A phenylalanine on an exposed strand marks this site on a lipocalin-like domain-containing protein from Flavobacteriaceae. A 78-residue minibinder pairs its third strand with that strand, and its helices lie alongside. All structures and changes in binding here are computed, and none has been checked by experiment.

Target: MKKLFLTSICILSLAACGSLDTKSQSGLKGDWIITKVSYPGSEYIKVTSFDMADSKCLEGSSWKFIPNNNKGTLSIAKTGCPSFSSPIVWTVTKEGNFTLKITEGEKAKRVTHGYFLKMRNQSESSFQLIDNVEVGGKNVEVVYQFQKI

Starting binder: EIEKFKDSSKVKEFVAIFDPELAELLEEDESNKLTVEFTSSDGKYYISFYVNGEFYTEFTISSKEQFEEVLKEVKKLQ

Folding the sequences together gives this model.
């Protein structure tokens, strides 16, 4: 088995190497709600989001983003779904990648495990997070529509 | 596959994408050794971070295209 260690130094603005996008991150500051979870081209599937709940339970969930330290919170209180609240850690890159950790205190695998998503269509009041998942060998987009409160 | 990482400023910028606190740890104490492992299992792809041989954190990437994109960026840091 082969372990690889990578060392490289690039000076002066090789921002194309997937660095954090401070402007996009600042644009997420504040409180948001997921208004819609959709599956373009696959509307009848069931997907579990982030190992915590049926993806439809995230509709109406409240999210707070604090770009100063890449932290925030999420809260699910939808009727018929488990109540859930957790701190989060997140980043956005210049290539539109969004990382998410749901830290739920000091417990378990979830504290040490993150999810790699895409962000699209960011504006002052809305954006989308996209999770590309495989179901039966077919790629399915799970789209989380965020709106600013 | 496993990608070998040595401590550098570019490596710290890459790590900050996934775990800002780990990036700060590596910046504060350059004696810490980072290993990044790229694996796949059951149609999912993983990036795992180890510090001094101990597991630190892991990210799931559900798209092969995104996984290969991240792997390409890591290889550019060599």
């Amino acid at each position: 088995m082969k372990k690889l260690f990578l060392t490289s130094i690039c000076i002066l603005s090789l921002a194309a190497c997937g660095s954090l996008d401070t402007k996009s991150q600042s644009g997420l500051k504040g409180d948001w709600i997921i208004t819609k979870v959709s599956y373009p081209g696959s509307e009848y599937i069931k997907v579990t989001s982030f190992d915590m709940a049926d993806s439809k339970c995230l509709e109406g969930s409240s999210w707070k983003f604090i770009p100063n330290n890449n932290k925030g919170t999420l809260s699910i209180a939808k009727t018929g779904c488990p109540s859930f609240s957790s701190p989060i850690v997140w980043t956005v890159t210049k290539e539109g990648n969004f990382t998410l950790k749901i830290t739920e205190g000091e417990k378990a695998k979830r504290v040490t495990h993150g999810y790699f998503l895409k962000m699209r269509n960011q504006s002052e009041s809305s954006f989308q997070l996209i999770d590309n998942v495989e179901v039966g060998g077919k790629n399915v987009e799970v789209v989380y529509q965020f709106q600013k409160i | 596959e496993i990608e070998k990482f040595k401590d550098s400023s570019k490596v710290k910028e890459f790590v900050a994408i996934f775990d800002p606190e780990l990036a700060e740890l590596l910046e504060e104490d350059e004696s810490n050794k980072l290993t990044v492992e790229f694996t796949s299992s059951d149609g999912k792809y993983y990036i795992s971070f180890y510090v001094n041989g101990e597991f630190y954190t892991e990210f799931t990437i559900s798209s092969k295209e995104q996984f290969e994109e991240v792997l390409k960026e890591v290889k550019k840091l060599q």

Each mutant is compared with the parent, the best design so far. Substitutions are always in the binder.

What do G43A and F59L do together? Loop residue Gly43 grazes the target's Glu134, while Phe59, on the pairing strand, rests against the target's Thr99, Lys101, Gly114 and Tyr115.

Prediction: Binding is weaker. The binder shifts, and Ala43 meets Glu134, but Leu59 loses Lys101 and Tyr115. Leucine may cover this patch less well than a flat ring, though the substitutions are not tested separately.

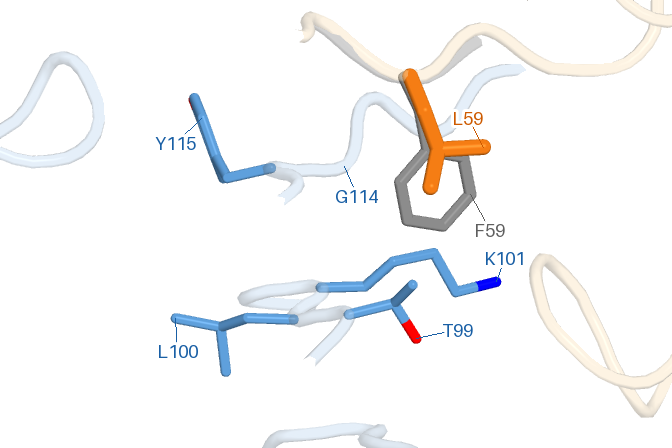
F59L near the target's Thr99, Lys101, Gly114 and Tyr115, with the old side chain gray, the new one orange and target residues blue. Dashes in these pictures mark polar contacts in a single prediction; the text goes by what most predictions agree on, which may be fewer bonds.

What about S8Q, in the first helix, where Ser8 has no lasting contact with the target?

Prediction: Affinity increases, and this mutant becomes the parent. Gln8 makes no lasting contact either, but the binder settles differently, bringing its Thr57 against the target's Thr112. The contacts offer no clear explanation.

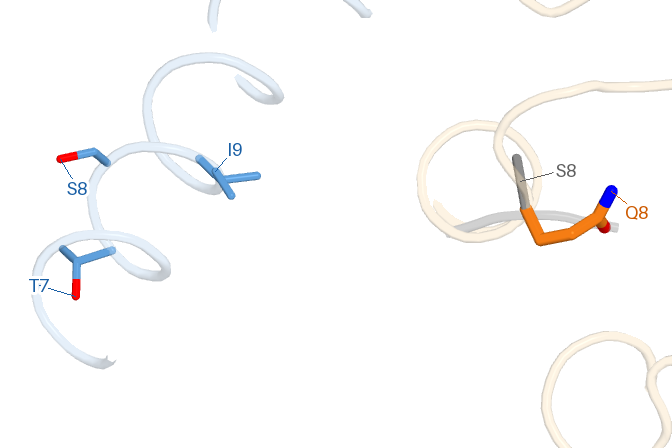
S8Q with the target's Thr7, Ser8 and Ile9.

How does F59L fare with K10Y? Lys10, in the first helix, is off the interface, and Phe59 still covers the target's Thr99, Lys101, Gly114 and Tyr115.

Prediction: The mutant ranks far worse. Tyr10 stays off the interface, Leu59 loses Thr99 and Tyr115, and the repositioned binder gives up side-chain packing against the target's Thr112 and His113. Losing the ring is again a plausible cause, although Tyr10 may contribute.

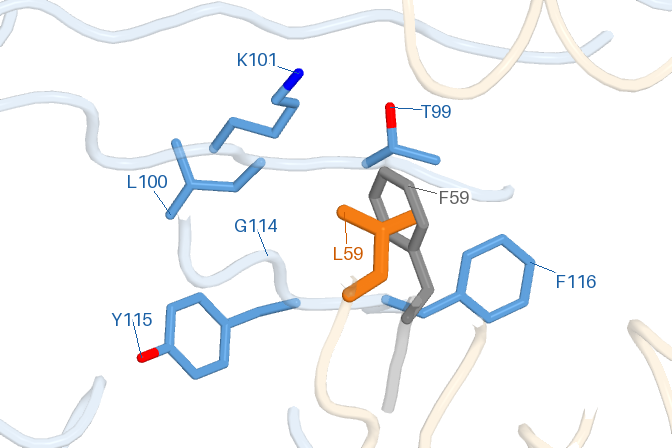
F59L with the target's Thr99, Lys101, Gly114, Tyr115 and Phe116.

What happens with E69W, where Glu69 in the third helix only brushes the target's Lys118?

Prediction: Affinity is essentially unchanged, and the parent stays. Trp69 reaches the target's Glu95 and Phe116, while the binder's Thr57 loses its packing against Thr112, perhaps offsetting any benefit.

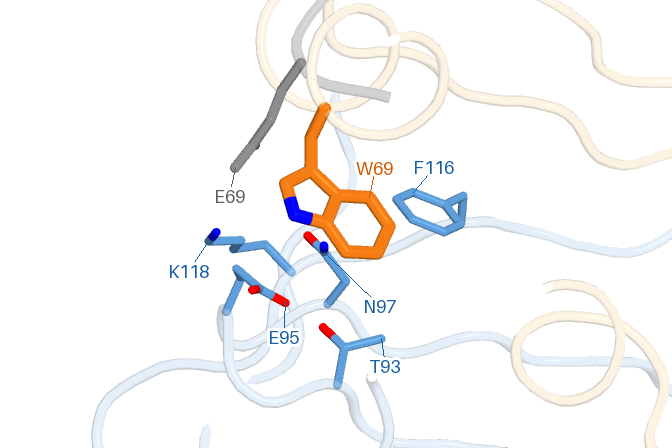
E69W with the target's Glu95, Phe116 and Lys118.

What follows from F18K with T60A? Phe18, in the first helix, touches the target's Phe116. Thr60, on the pairing strand, hydrogen-bonds to the target's His113 and, backbone to backbone, to Gly114 and Phe116.

Prediction: The pair is expected to reduce affinity. Lys18 still touches Phe116, and Ala60 keeps the backbone bonds and meets Tyr115 but loses the His113 bond. The binder also moves. A charged side chain may suit Phe116 less well than a ring, but neither substitution is isolated.

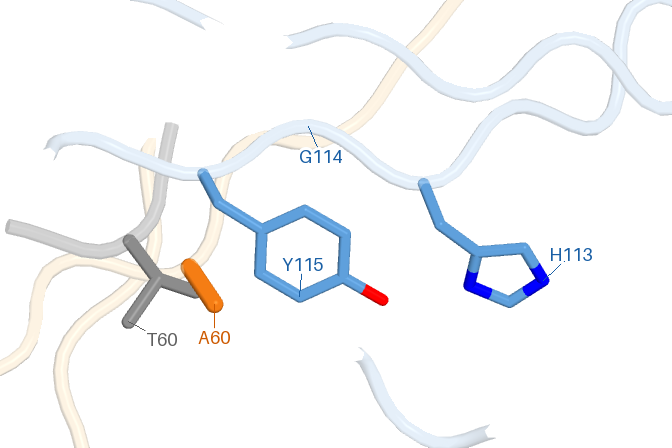
T60A with the target's His113, Gly114 and Tyr115.

And G43E with F59M? Gly43 lies at the fringe by the target's Glu134, and Phe59 spans the target's Thr99, Lys101, Gly114 and Tyr115.

Prediction: This mutant ranks worse. Glu43 only skims the target from Glu134 to Gly137, and Met59 loses Lys101. The missing ring, repulsion between the glutamates, or both could be responsible.

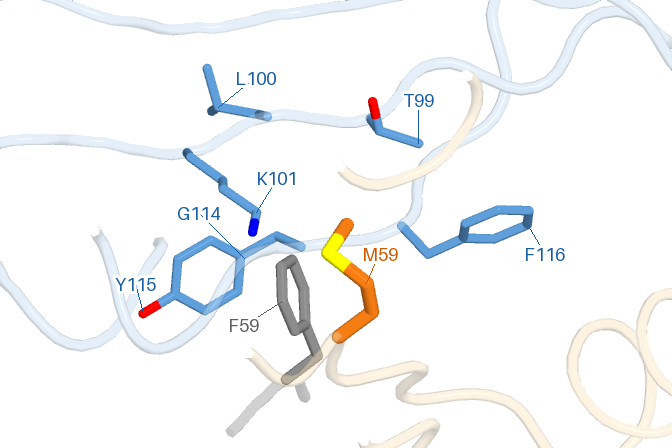
F59M with the target's Thr99, Lys101, Gly114 and Tyr115.

What does V70A do, given that Val70 in the third helix leans on the target's Phe116?

Prediction: Affinity decreases. Ala70 no longer holds contact with the target, suggesting that a lone methyl group is too short to help bury the ring.

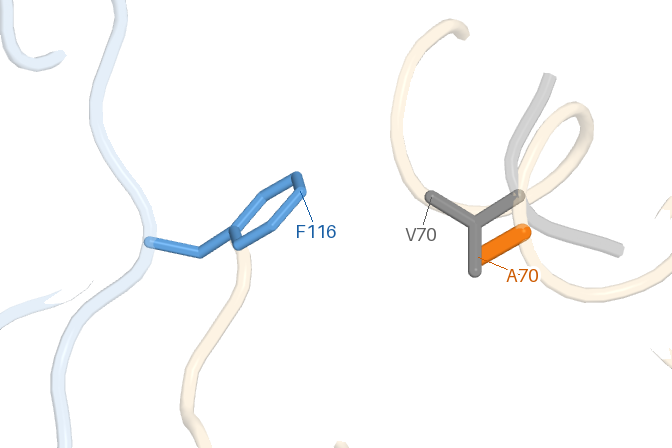
V70A with the target's Phe116.

How does I17L compare? Ile17, in the first helix, nestles against the target's Gly18, Ser19, Leu20 and Thr93, and its backbone hydrogen-bonds to the target's Thr91 and Thr99.

Prediction: Binding weakens. Leu17 loses Thr93 and the bond to Thr99, and the binder's Phe59 loses Thr99 and Tyr115. The two side chains are equal in size, so shape probably matters here.

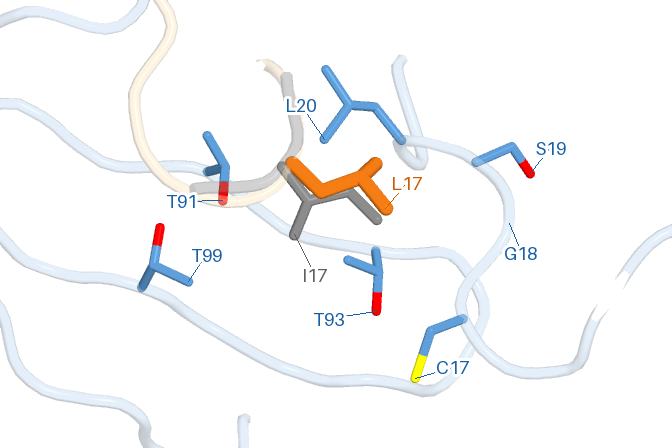
I17L with the target's Gly18, Leu20, Thr91, Thr93 and Thr99.

What is the effect of T57K? Thr57, on the pairing strand, hydrogen-bonds to the target's Lys101 and to the backbone of Thr112, a target residue it also rests against.

Prediction: The loss is large, and the binder can no longer be placed reliably. A long, positive side chain may be crowded here and repelled by Lys101.

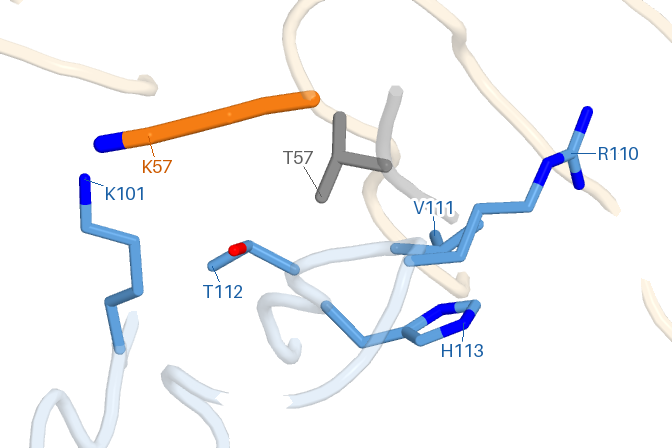
T57K with the target's Lys101, Arg110 and Thr112.

What about E13Q with I17R, both in the first helix? Glu13 grazes the target's Ser19, while Ile17 fits against the target's Gly18, Ser19, Leu20 and Thr93.

Prediction: Binding is much weaker. Gln13 still grazes Ser19, and Arg17 loses Ser19 but keeps the other contacts, including the backbone bonds. So small a change explains little, though placing a charge against these uncharged residues may be costly.

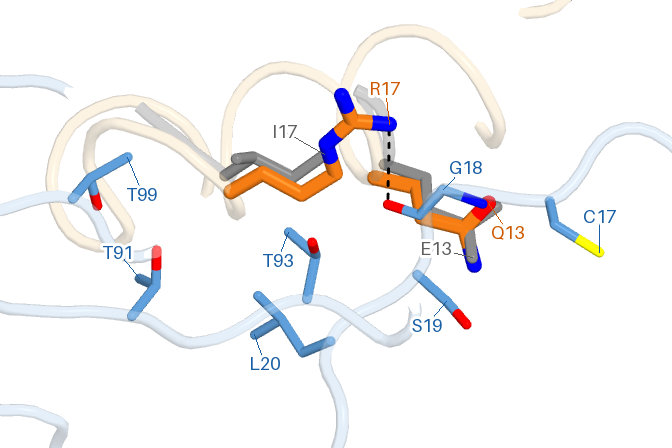
I17R and E13Q with the target's Gly18, Ser19, Leu20 and Thr93.

How does G43P fare alone, at the loop glycine that just reaches the target's Glu134?

Prediction: It ranks about level, so the parent is kept. Pro43 sits more firmly against Glu134 to no evident benefit. This tolerance hints that position 59 drove the earlier paired losses.

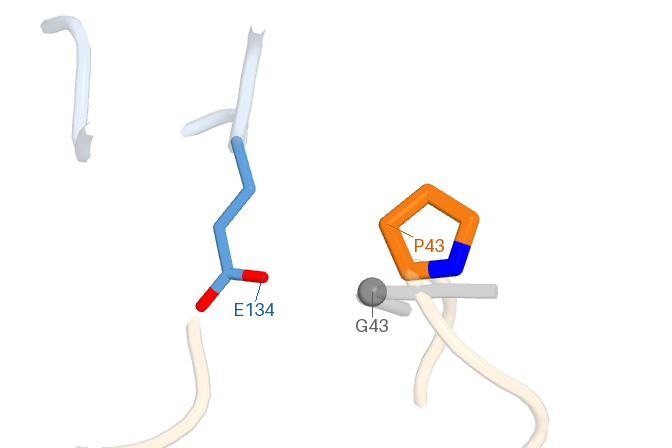
G43P with the target's Glu134.

What happens with D19N, where loop residue Asp19 forms a salt bridge with the target's Lys101?

Prediction: Affinity decreases sharply. Asn19 hardly reaches Lys101, and the binder's Phe55 and Thr57 lose their packing against the target's Thr112. Asparagine is nearly the same shape as aspartate, which points to the missing negative charge.

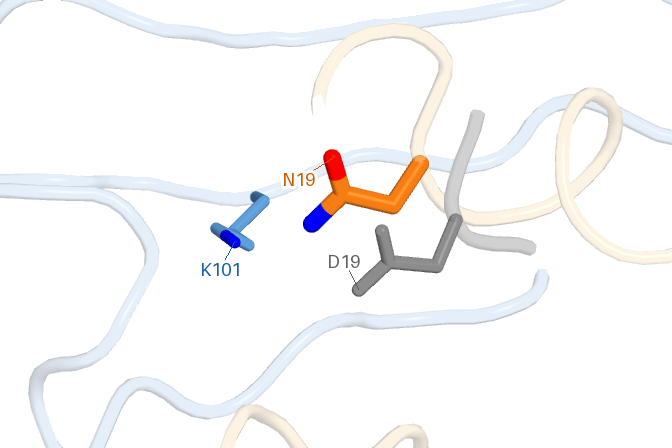
D19N with the target's Lys101.

What do E13D and T57V do together? Glu13 brushes the target's Ser19, and Thr57 hydrogen-bonds to the target's Lys101 and Thr112.

Prediction: There is no clear gain or loss, and neither is adopted. Asp13 brushes the target's Cys17 instead. Val57 gives up the hydrogen bonds but stays against Thr112, suggesting that a compact, branched shape matters more than the hydroxyl.

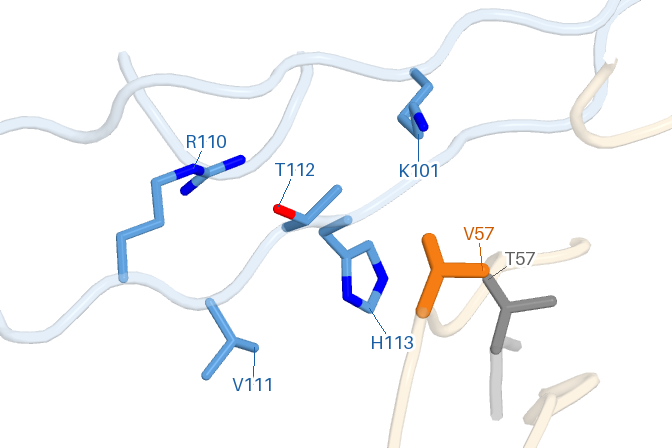
T57V with the target's Lys101 and Thr112.

What comes of T60N with S62A? Thr60 hydrogen-bonds to the target's His113 and pairs with the backbone of Gly114 and Phe116. Ser62, in the following loop, also bonds backbone to backbone with Phe116.

Prediction: Binding is much stronger, and this mutant becomes the parent. Asn60 loses the His113 bond, but the backbone pairing holds. Ala62 adds contact with the target's Leu117 and Asp131, and its backbone bonds to the target's Asn132. A small nonpolar side chain may let the loop sit closer, although the credit belongs to the pair.

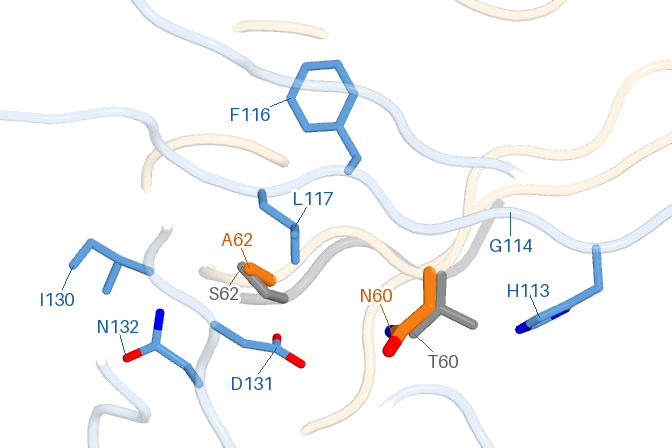
S62A and T60N with the target's His113, Phe116, Leu117, Asp131 and Asn132.

What does L25E do in the second helix, where Leu25 lies away from the target?

Prediction: The mutant ranks worse. Glu25 is also off the interface, so contacts do not explain the loss. Replacing leucine with a charge might unsettle the binder's own fold.

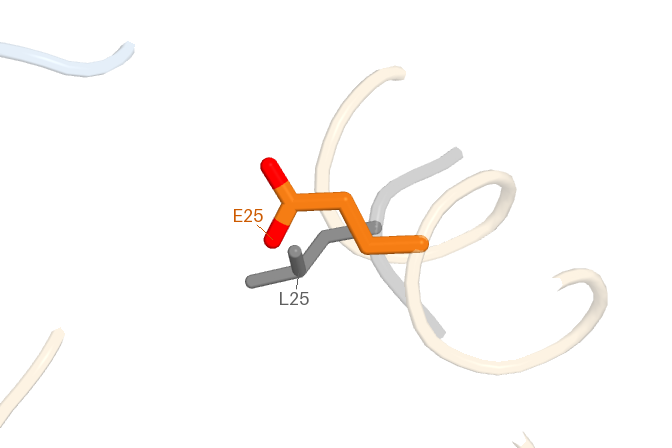
L25E, with no target residue near enough to draw.

And I17G with T57S? Ile17 touches the target's Gly18, Leu20 and Thr93 and bonds through its backbone to Thr91 and Thr99. Thr57 hydrogen-bonds to the target's Lys101 and Thr112.

Prediction: The pair is expected to reduce affinity. Gly17 retains only the bond to Thr91, while Ser57 touches Thr112 without its hydrogen bonds. Since Val57 also lacks those bonds, the missing isoleucine side chain is the likelier cause, though serine's smaller size may contribute.

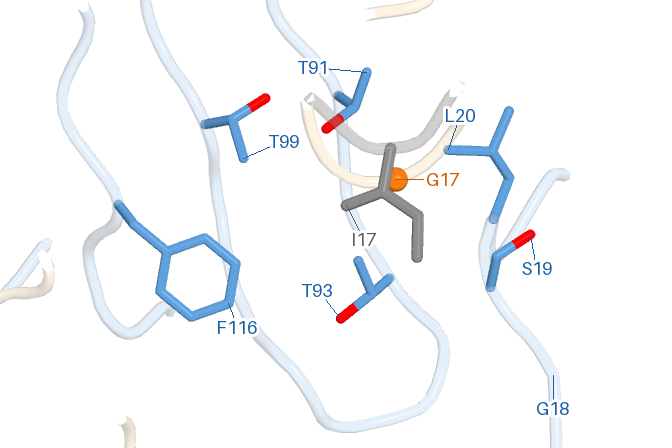
I17G with the target's Gly18, Leu20, Thr91, Thr93 and Thr99.

The best design carries S8Q, T60N and S62A. It ranks far better than the start, and its interface is modelled with confidence.

Final binder: EIEKFKDQSKVKEFVAIFDPELAELLEEDESNKLTVEFTSSDGKYYISFYVNGEFYTEFNIASKEQFEEVLKEVKKLQ

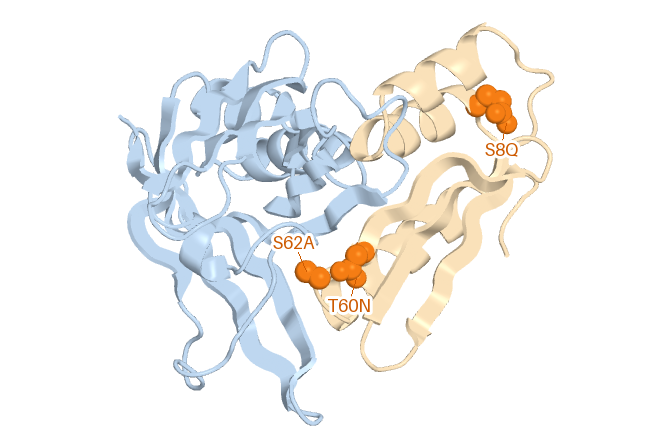
The final complex, with the target pale blue, the binder pale orange and the changed side chains as orange spheres.

For this target, the predictions favor a binder strand paired with the target's Thr112, Gly114 and Phe116, with nonpolar side chains such as the binder's Phe18, Ile61 and Val70 around the Phe116 ring. They favor a negative charge at binder position 19 facing the target's Lys101, isoleucine at 17, phenylalanine at 59, and a compact, branched residue at 57. Asn60 and Ala62 are favored together, with the alanine against the target's Leu117 and Asp131. Added contacts at binder positions 43 and 69 bring no predicted gain, while Gln8 and Leu25 are preferred despite lying off the interface. The changes to avoid are neutralizing Asp19, putting lysine at 57, shrinking Val70, replacing Ile17 and, probably, removing the ring at 59.